Interviewer: The starting design is a nanobody against a histidine kinase from an unclassified Rhizobium, possibly just one domain of it.

Target: MSETNEFISEVTKAAHQLQTLGQDEAHHLILRSVTEIRTMRALVGIPANSNHDAVFDLLKIATSATRQTPGDLARALLMAADMMRTLDMVIDSRAAICLTGTCQSK

Starting nanobody: QVQLVESGGRLVQTGGSLRLSCAASGDIFSIKLMGWFRQAPGKEREFVAAIFRTGPDTYYADSVAGRFTISRDNAKNTVALQMNSLKPEDTAIYYCAAIAESPDGRYHVYWGQGTQVTVSS

Predicted starting complex, target first:
Amino acid sequence: MSETNEFISEVTKAAHQLQTLGQDEAHHLILRSVTEIRTMRALVGIPANSNHDAVFDLLKIATSATRQTPGDLARALLMAADMMRTLDMVIDSRAAICLTGTCQSK
Amino acid sequence: QVQLVESGGRLVQTGGSLRLSCAASGDIFSIKLMGWFRQAPGKEREFVAAIFRTGPDTYYADSVAGRFTISRDNAKNTVALQMNSLKPEDTAIYYCAAIAESPDGRYHVYWGQGTQVTVSS
Repeated sequence: MSETNEFISEVTKAAHQLQTLGQDEAHHLILRSVTEIRTMRALVGIPANSNHDAVFDLLKIATSATRQTPGDLARALLMAADMMRTLDMVIDSRAAICLTGTCQSK
Repeated sequence: QVQLVESGGRLVQTGGSLRLSCAASGDIFSIKLMGWFRQAPGKEREFVAAIFRTGPDTYYADSVAGRFTISRDNAKNTVALQMNSLKPEDTAIYYCAAIAESPDGRYHVYWGQGTQVTVSS
């Protein structure tokens, strides 16, 4: 299990603790997720999408001055986990992708 | 701790251009990402643009894409927002923000005091 997979599990677990999830803890995990998503995108060679990137939604939630419900925070954490999980699947499949010649240029 | 100071906000005409600047000081090496948010009268603060401390990665809100450009100068620990083709709906207080990781691994957001941009018809 990679350090990334451990973090994805941590984010997923936090999302399921709606009643005890503090806003500061949720914001911390969301902000770290933004940096992890950037790192994982660089590993797979996916350029940042400046116009329609779900990272905007994560940043908006984690930087909001207004109160968010535990449900809103949980949905953001699950979205972050899903984005990271999807990227991790691509990274884990790199041997098959590299055999087809799709991942070596980065 | 990170301190942020914005500058450059002023009154401009529709179609004009303006460049905002934000200087960071304090624990500047803890910064992962800097960006700009804005708050128009009677509205919630909204994301405008962000740039990572390293690499070419930039992010823009749909409402400003193609008109605004965020850039950074790591030697001076500044970010800038070049705003072209300004519209009255761009009128807002513009806030600089930094996302930083403290030594204990916790992520924090730091805010500047804001700089007023007014676009007249």

Numbering runs sequentially along each chain, without an antibody scheme. How does the nanobody sit?

Designer: All the structures and outcomes here are computed, and none is measured. The nanobody lies across a mostly helical surface. Its CDR3 covers the target's E25, H28, L31, R32 and T35, while CDR2 surrounds the target's R38 and reaches D53, V55 and F56. CDR1 meets the target's T35 and L59, and framework residues extend the interface over F56, L59 and T63.

Interviewer: What does the first round, I99F+R106L, do?

Designer: It is predicted to bind much worse. In the binder's CDR3, I99 rests against the target's L31, and R106 forms a salt bridge with E25 while lying against H28. Leucine cannot keep that bridge, and phenylalanine may crowd L31, but the variant has no reliable placement to confirm either idea.

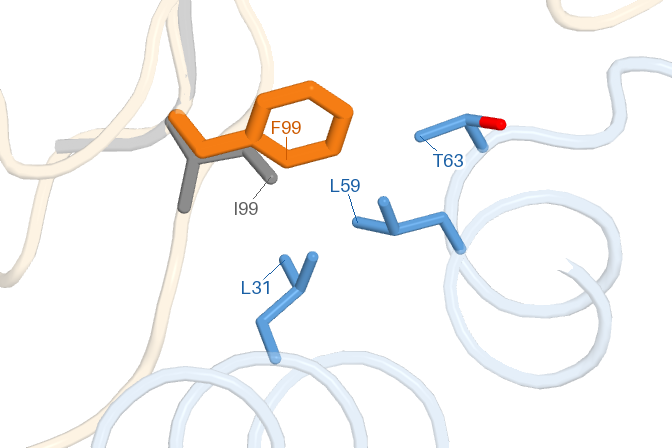
I99F, laid onto the earlier pose, near target L31, L59 and T63, with the old side chain gray, the new one orange and target residues blue. Only one of the repeated predictions is pictured each time, with dashes for its possible hydrogen bonds; only those that persist from model to model count as bonds in the text.

Interviewer: And Y59R+Y107F?

Designer: Predicted affinity falls, and the pose becomes uncertain. The binder's Y59 in CDR2 covers target D53, V55 and F56, a partly greasy patch that may suit arginine poorly. Binder Y107 hydrogen-bonds to target T35, and phenylalanine lacks its hydroxyl. Either substitution could be responsible.

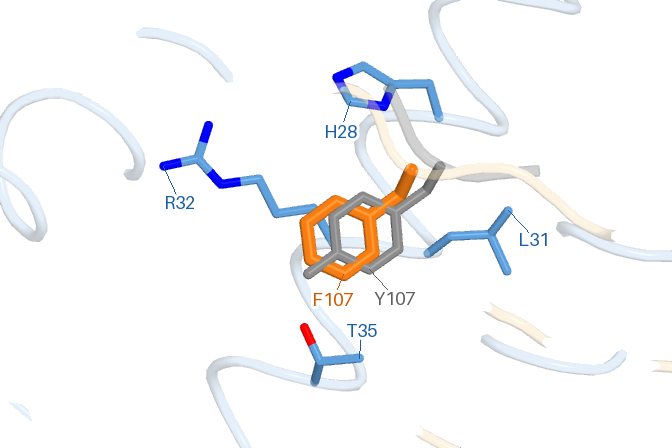
Y107F with target H28, L31, R32 and T35.

Interviewer: What about R106G alone?

Designer: By the model, it is far less likely to bind, and it finds no dependable pose. Glycine removes the side chain that meets the target's E25 and H28. I infer that those contacts matter, though extra flexibility in CDR3 could also contribute.

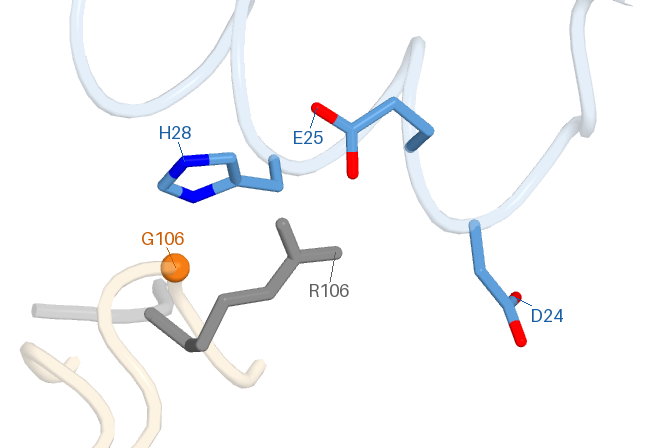
R106G, laid onto the earlier pose, near target D24, E25 and H28.

Interviewer: How does L33F+F52H fare?

Designer: It is predicted to bind much more weakly, with no clear placement. The binder's L33 in CDR1 touches target L59, and its F52 in CDR2 lies against T35 and R38. The first position gains bulk and the second becomes smaller and more polar, and their effects cannot be separated.

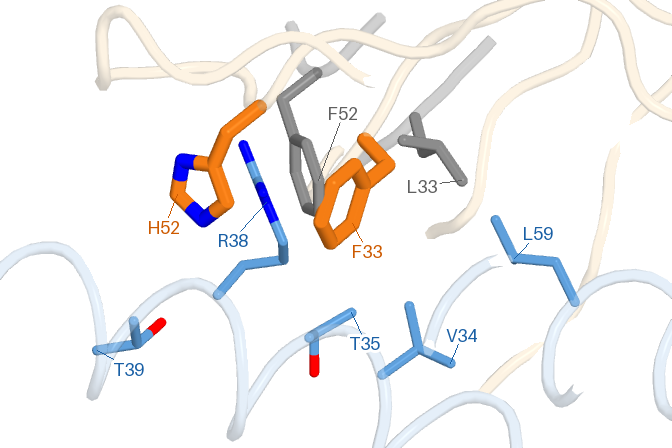
L33F+F52H with target V34, T35, R38, T39 and L59.

Interviewer: What happens with Y59V+G105D?

Designer: Predicted affinity drops sharply, and the pose is unresolved. Valine probably cannot cover the target's V55 and F56 as tyrosine does. Binder G105 only grazes target H28, but aspartate there could restrict the loop or add unwelcome charge near the target's acidic residues.

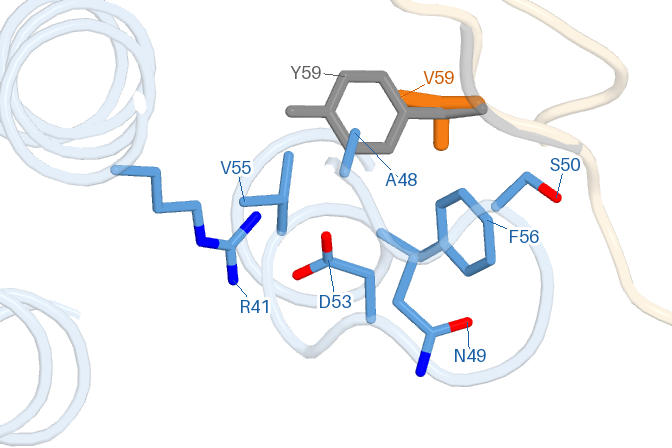
Y59V, laid onto the earlier pose, near target residues including D53, V55 and F56.

Interviewer: And T58Y+R106Y?

Designer: That pair is predicted to bind far worse, without a trustworthy pose. The binder's T58 just brushes target A48 and becomes much bulkier, while position 106 loses the charge that pairs with target E25. This round cannot tell us which matters.

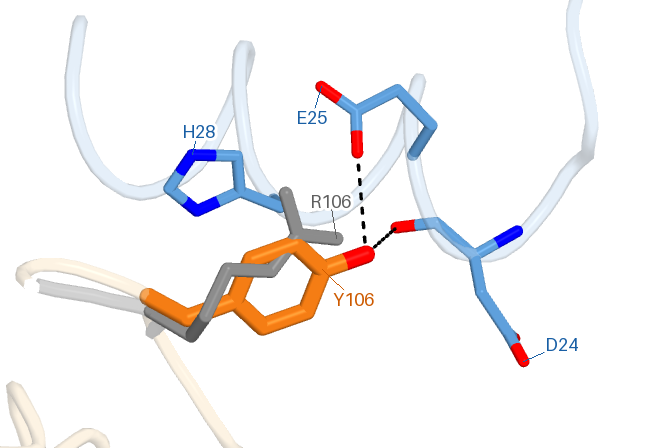
R106Y with target D24, E25 and H28.

Interviewer: What does F52W do by itself?

Designer: It is predicted to bind more tightly, and becomes the baseline. Tryptophan keeps the contacts with the target's T35 and R38 and also reaches V34. The larger ring plausibly buries more nonpolar surface, and the gain comes even though binder Y59 loses touch with target D53.

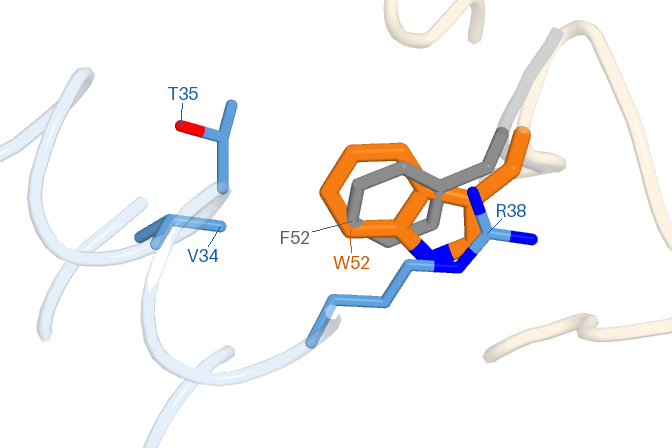
F52W with target V34, T35 and R38.

Interviewer: How about G55Y, in the same loop?

Designer: The model makes it far less likely to bind and cannot place it reliably. Binder G55 sits at the edge of the target's R38. There may be no room for a ring, or CDR2 may need a backbone shape that glycine adopts more easily.

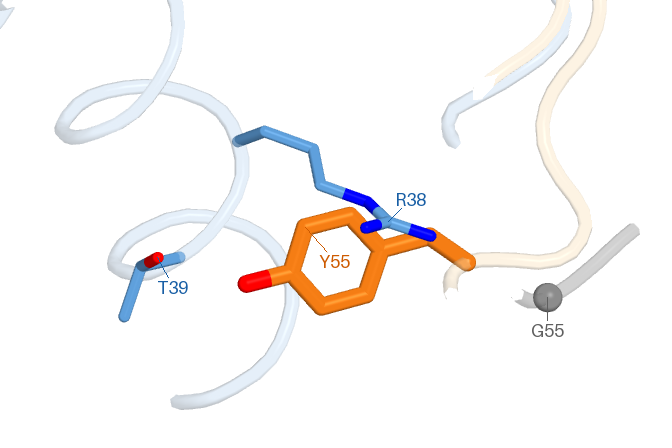
G55Y, laid onto the earlier pose, near target R38 and T39.

Interviewer: And Y107I?

Designer: Predicted affinity falls steeply, leaving no settled pose. The binder's tyrosine lies among target H28, L31, R32 and T35, hydrogen-bonding to T35 and, through its backbone, to H28. Isoleucine has neither the flat ring nor the hydroxyl, so hydrophobicity alone seems insufficient here.

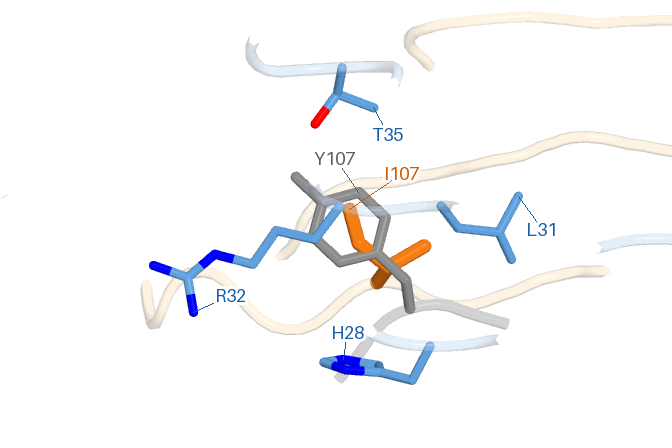
Y107I with target H28, L31, R32 and T35.

Interviewer: What comes of D57E?

Designer: Predicted binding is about the same, so the baseline keeps aspartate. Either acid at this CDR2 position forms a salt bridge with target R38 and touches A48, suggesting that the extra length is tolerated. Binder Y59 loses its contact with target F56, with no evident net cost.

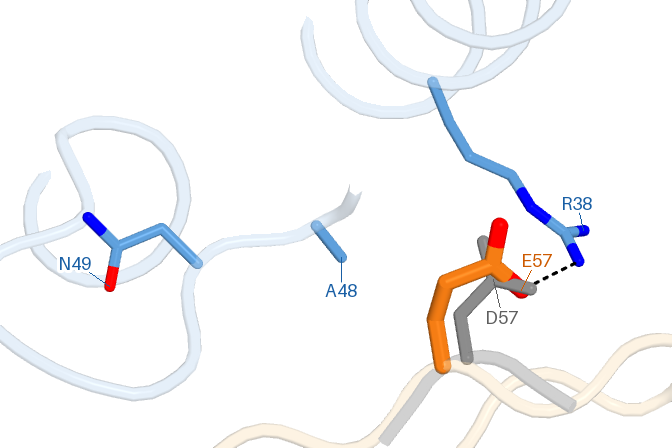
D57E with target R38, A48 and N49.

Interviewer: What about W52Q+D57E+Y107H?

Designer: It is predicted to bind much worse, and its placement is unclear. D57E is neutral alone, so suspicion falls on the others. Glutamine removes the binder's ring against target V34, T35 and R38, and histidine shortens the one at 107.

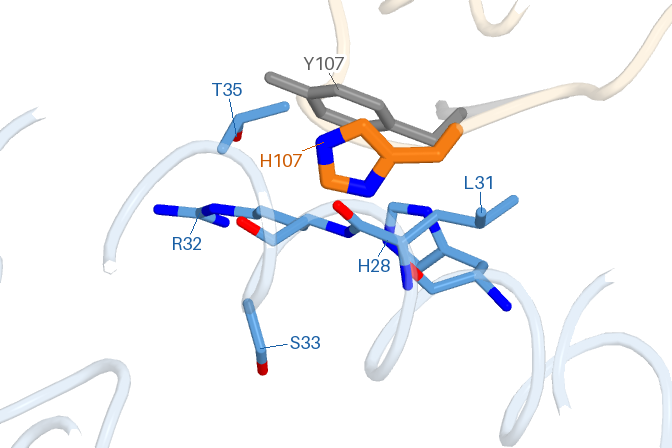
Y107H, laid onto the earlier pose, near target H28, L31, R32, S33 and T35.

Interviewer: How does K32H+H108S turn out?

Designer: It is more likely to bind, by the model, and both substitutions join W52 in the baseline. The binder's H32 in CDR1 touches target T35 as lysine does, and S108 in CDR3 skims L31 as histidine does. Elsewhere, binder D62 gains a hydrogen bond to target N51. The local contacts don't explain the improvement, and neither substitution can be credited alone.

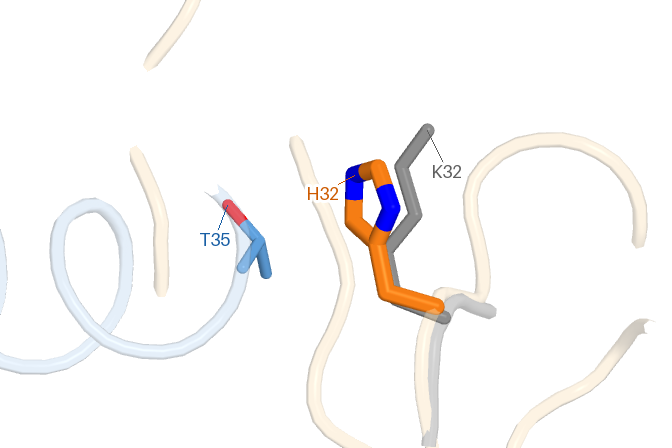
K32H with target T35.

Interviewer: And W52F+G55A+R106G?

Designer: Predicted affinity falls a long way, with no convincing pose. This gives up the tryptophan that reaches target V34, adds a methyl group beside R38, and removes the side chain facing E25. The first and last fit the earlier single substitutions, while alanine's own effect stays unknown.

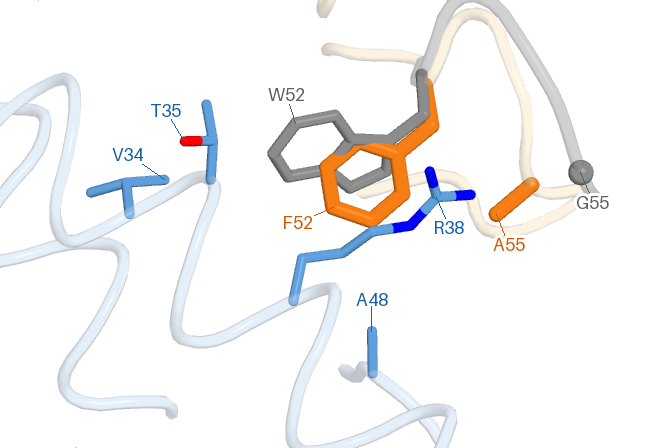
W52F+G55A, laid onto the earlier pose, near target V34, T35, R38 and A48.

Interviewer: What does L33I+D57E+R106Y do?

Designer: It is predicted to bind better, and all three enter the baseline. The binder's I33 still touches target L59, and E57 keeps the salt bridge while also lying against R38. Y106 stays against target H28 and hydrogen-bonds to E25 in place of the salt bridge. Binder F47 gains contact with target K60 and Y59 with L59, while binder V109 leaves target L31.

The credit cannot be divided, but position 106 evidently needs no positive charge. The earlier loss with T58Y+R106Y may therefore come from T58Y, or from the different background.

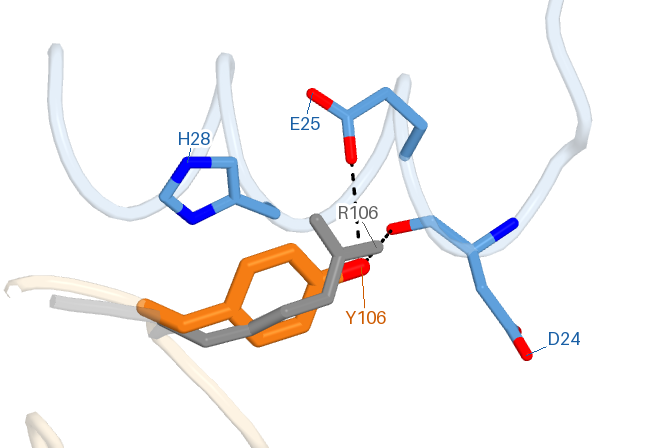
R106Y with target D24, E25 and H28.

Interviewer: What about I33V+Y106E+Y107S?

Designer: It is predicted to bind far more weakly and has no reliable pose. Valine shortens the binder's reach toward target L59, glutamate puts a negative charge opposite E25, and serine removes the ring beside L31 and R32. Any of these could contribute.

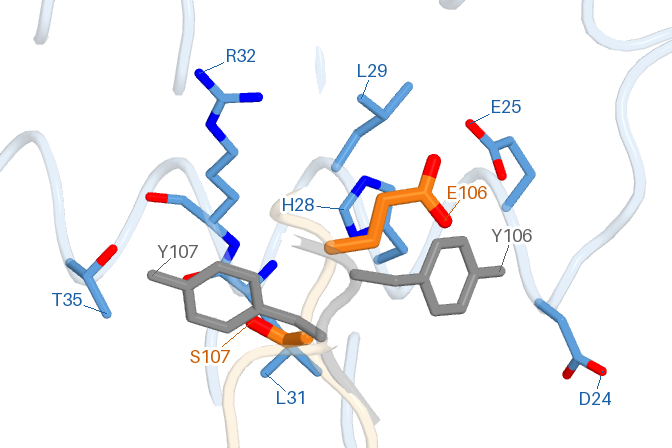
Y107S and Y106E, laid onto the earlier pose, near target residues including E25, H28, L31, R32 and T35.

Interviewer: And I28T+A100V?

Designer: Predicted affinity is essentially unchanged, and the baseline stays. Neither binder position, in CDR1 and CDR3 respectively, contacts the target consistently before or after, which probably explains it. Binder E57 lies less closely along target R38 but keeps its salt bridge.

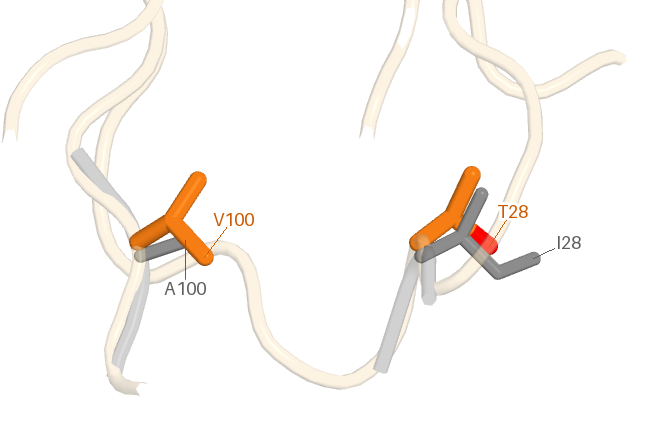
I28T+A100V, with no target residue close enough to be drawn.

Interviewer: How does G105E+Y106F+Y107H fare?

Designer: It is predicted to bind much worse. The binder's E105 only brushes target R32, and F106 loses the hydrogen bond to E25 and hardly reaches H28. H107 keeps its contacts with L31, R32 and T35, including the T35 hydrogen bond, but lets go of H28. Binder F47 and Y59 also lose target K60 and L59, respectively. A loosened hold around E25 and H28 is a likely cause, though no single substitution is isolated.

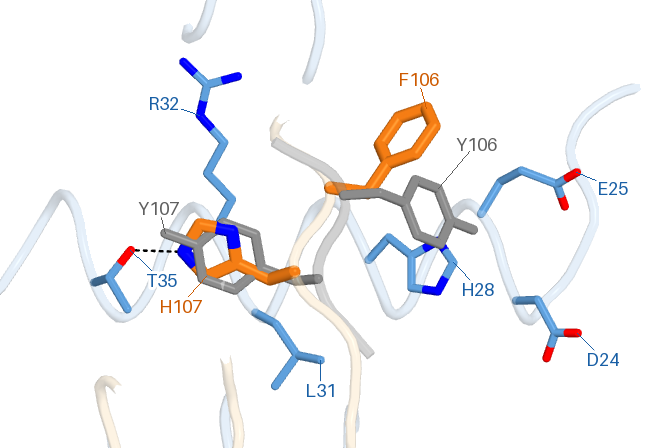
Y107H and Y106F with target D24, E25, H28, L31, R32 and T35.

Interviewer: What happens with E57W+Y107Q?

Designer: By the model it is much less likely to bind, and the pose is undetermined. Tryptophan cannot form the salt bridge with target R38, and glutamine, though able to hydrogen-bond, lacks tyrosine's broad face. Both are plausible losses.

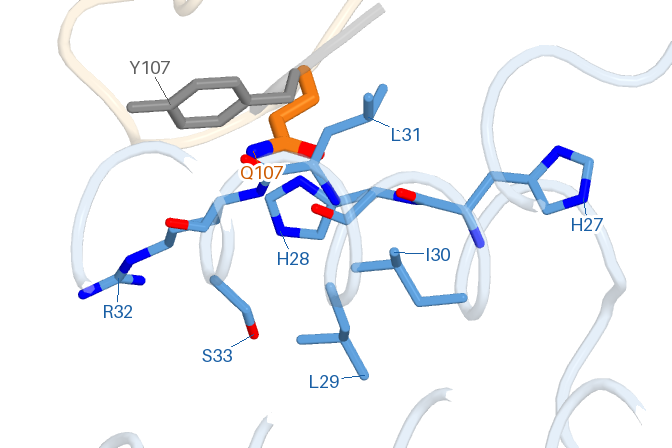
Y107Q, laid onto the earlier pose, near target residues including H28, L31 and R32.

Interviewer: And E57L alone?

Designer: Predicted affinity falls sharply. The binder's leucine touches target A48 but loses R38, salt bridge included. Since aspartate and glutamate both serve here, the negative charge looks more important than the exact length.

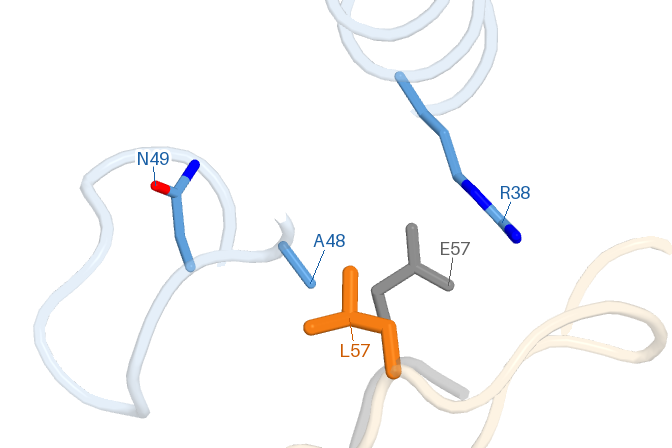
E57L with target R38, A48 and N49.

Interviewer: Which design comes out best overall?

Designer: The one carrying K32H+L33I+F52W+D57E+R106Y+H108S. It is predicted to bind far better than the start, though confidence in its modelled interface is only moderate.

Final nanobody: QVQLVESGGRLVQTGGSLRLSCAASGDIFSIHIMGWFRQAPGKEREFVAAIWRTGPETYYADSVAGRFTISRDNAKNTVALQMNSLKPEDTAIYYCAAIAESPDGYYSVYWGQGTQVTVSS

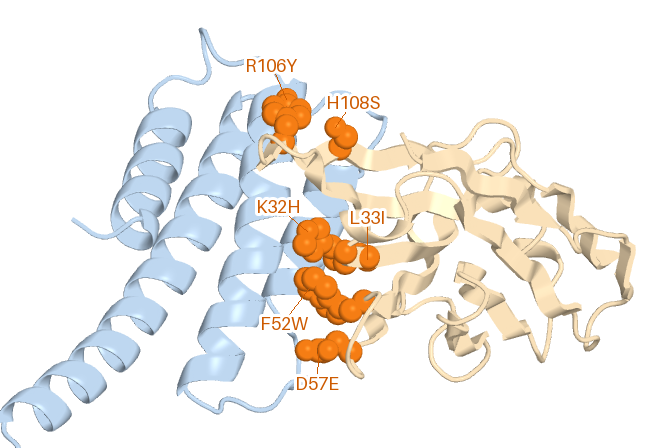
The whole final complex, with the target pale blue, the binder pale orange and side chains that differ from the start as orange spheres.

Interviewer: So what does this target want from a binder?

Designer: Around the target's R38, the predictions favor a large aromatic at binder position 52, where tryptophan also reaches V34 and T35, and an acid at 57. Binder T54 adds a backbone hydrogen bond to R38. Along the target's E25 to T35, they favor tyrosine at 107 and a side chain at 106 that can lie against H28 and donate a hydrogen bond to E25, as arginine and tyrosine do.

The best design also holds the target's V55, F56, L59 and K60 with binder Y59, F47 and I33, and target L31 with binder I99. Those preferences are less certain, because positions 33, 59 and 99 change only alongside others and 47 is never varied.

The predictions argue against tyrosine at 55, leucine in place of the acid at 57, glycine at 106 and isoleucine at 107. Every variant that replaces Y107 is predicted to bind worse, so keeping that tyrosine is the choice they most consistently support.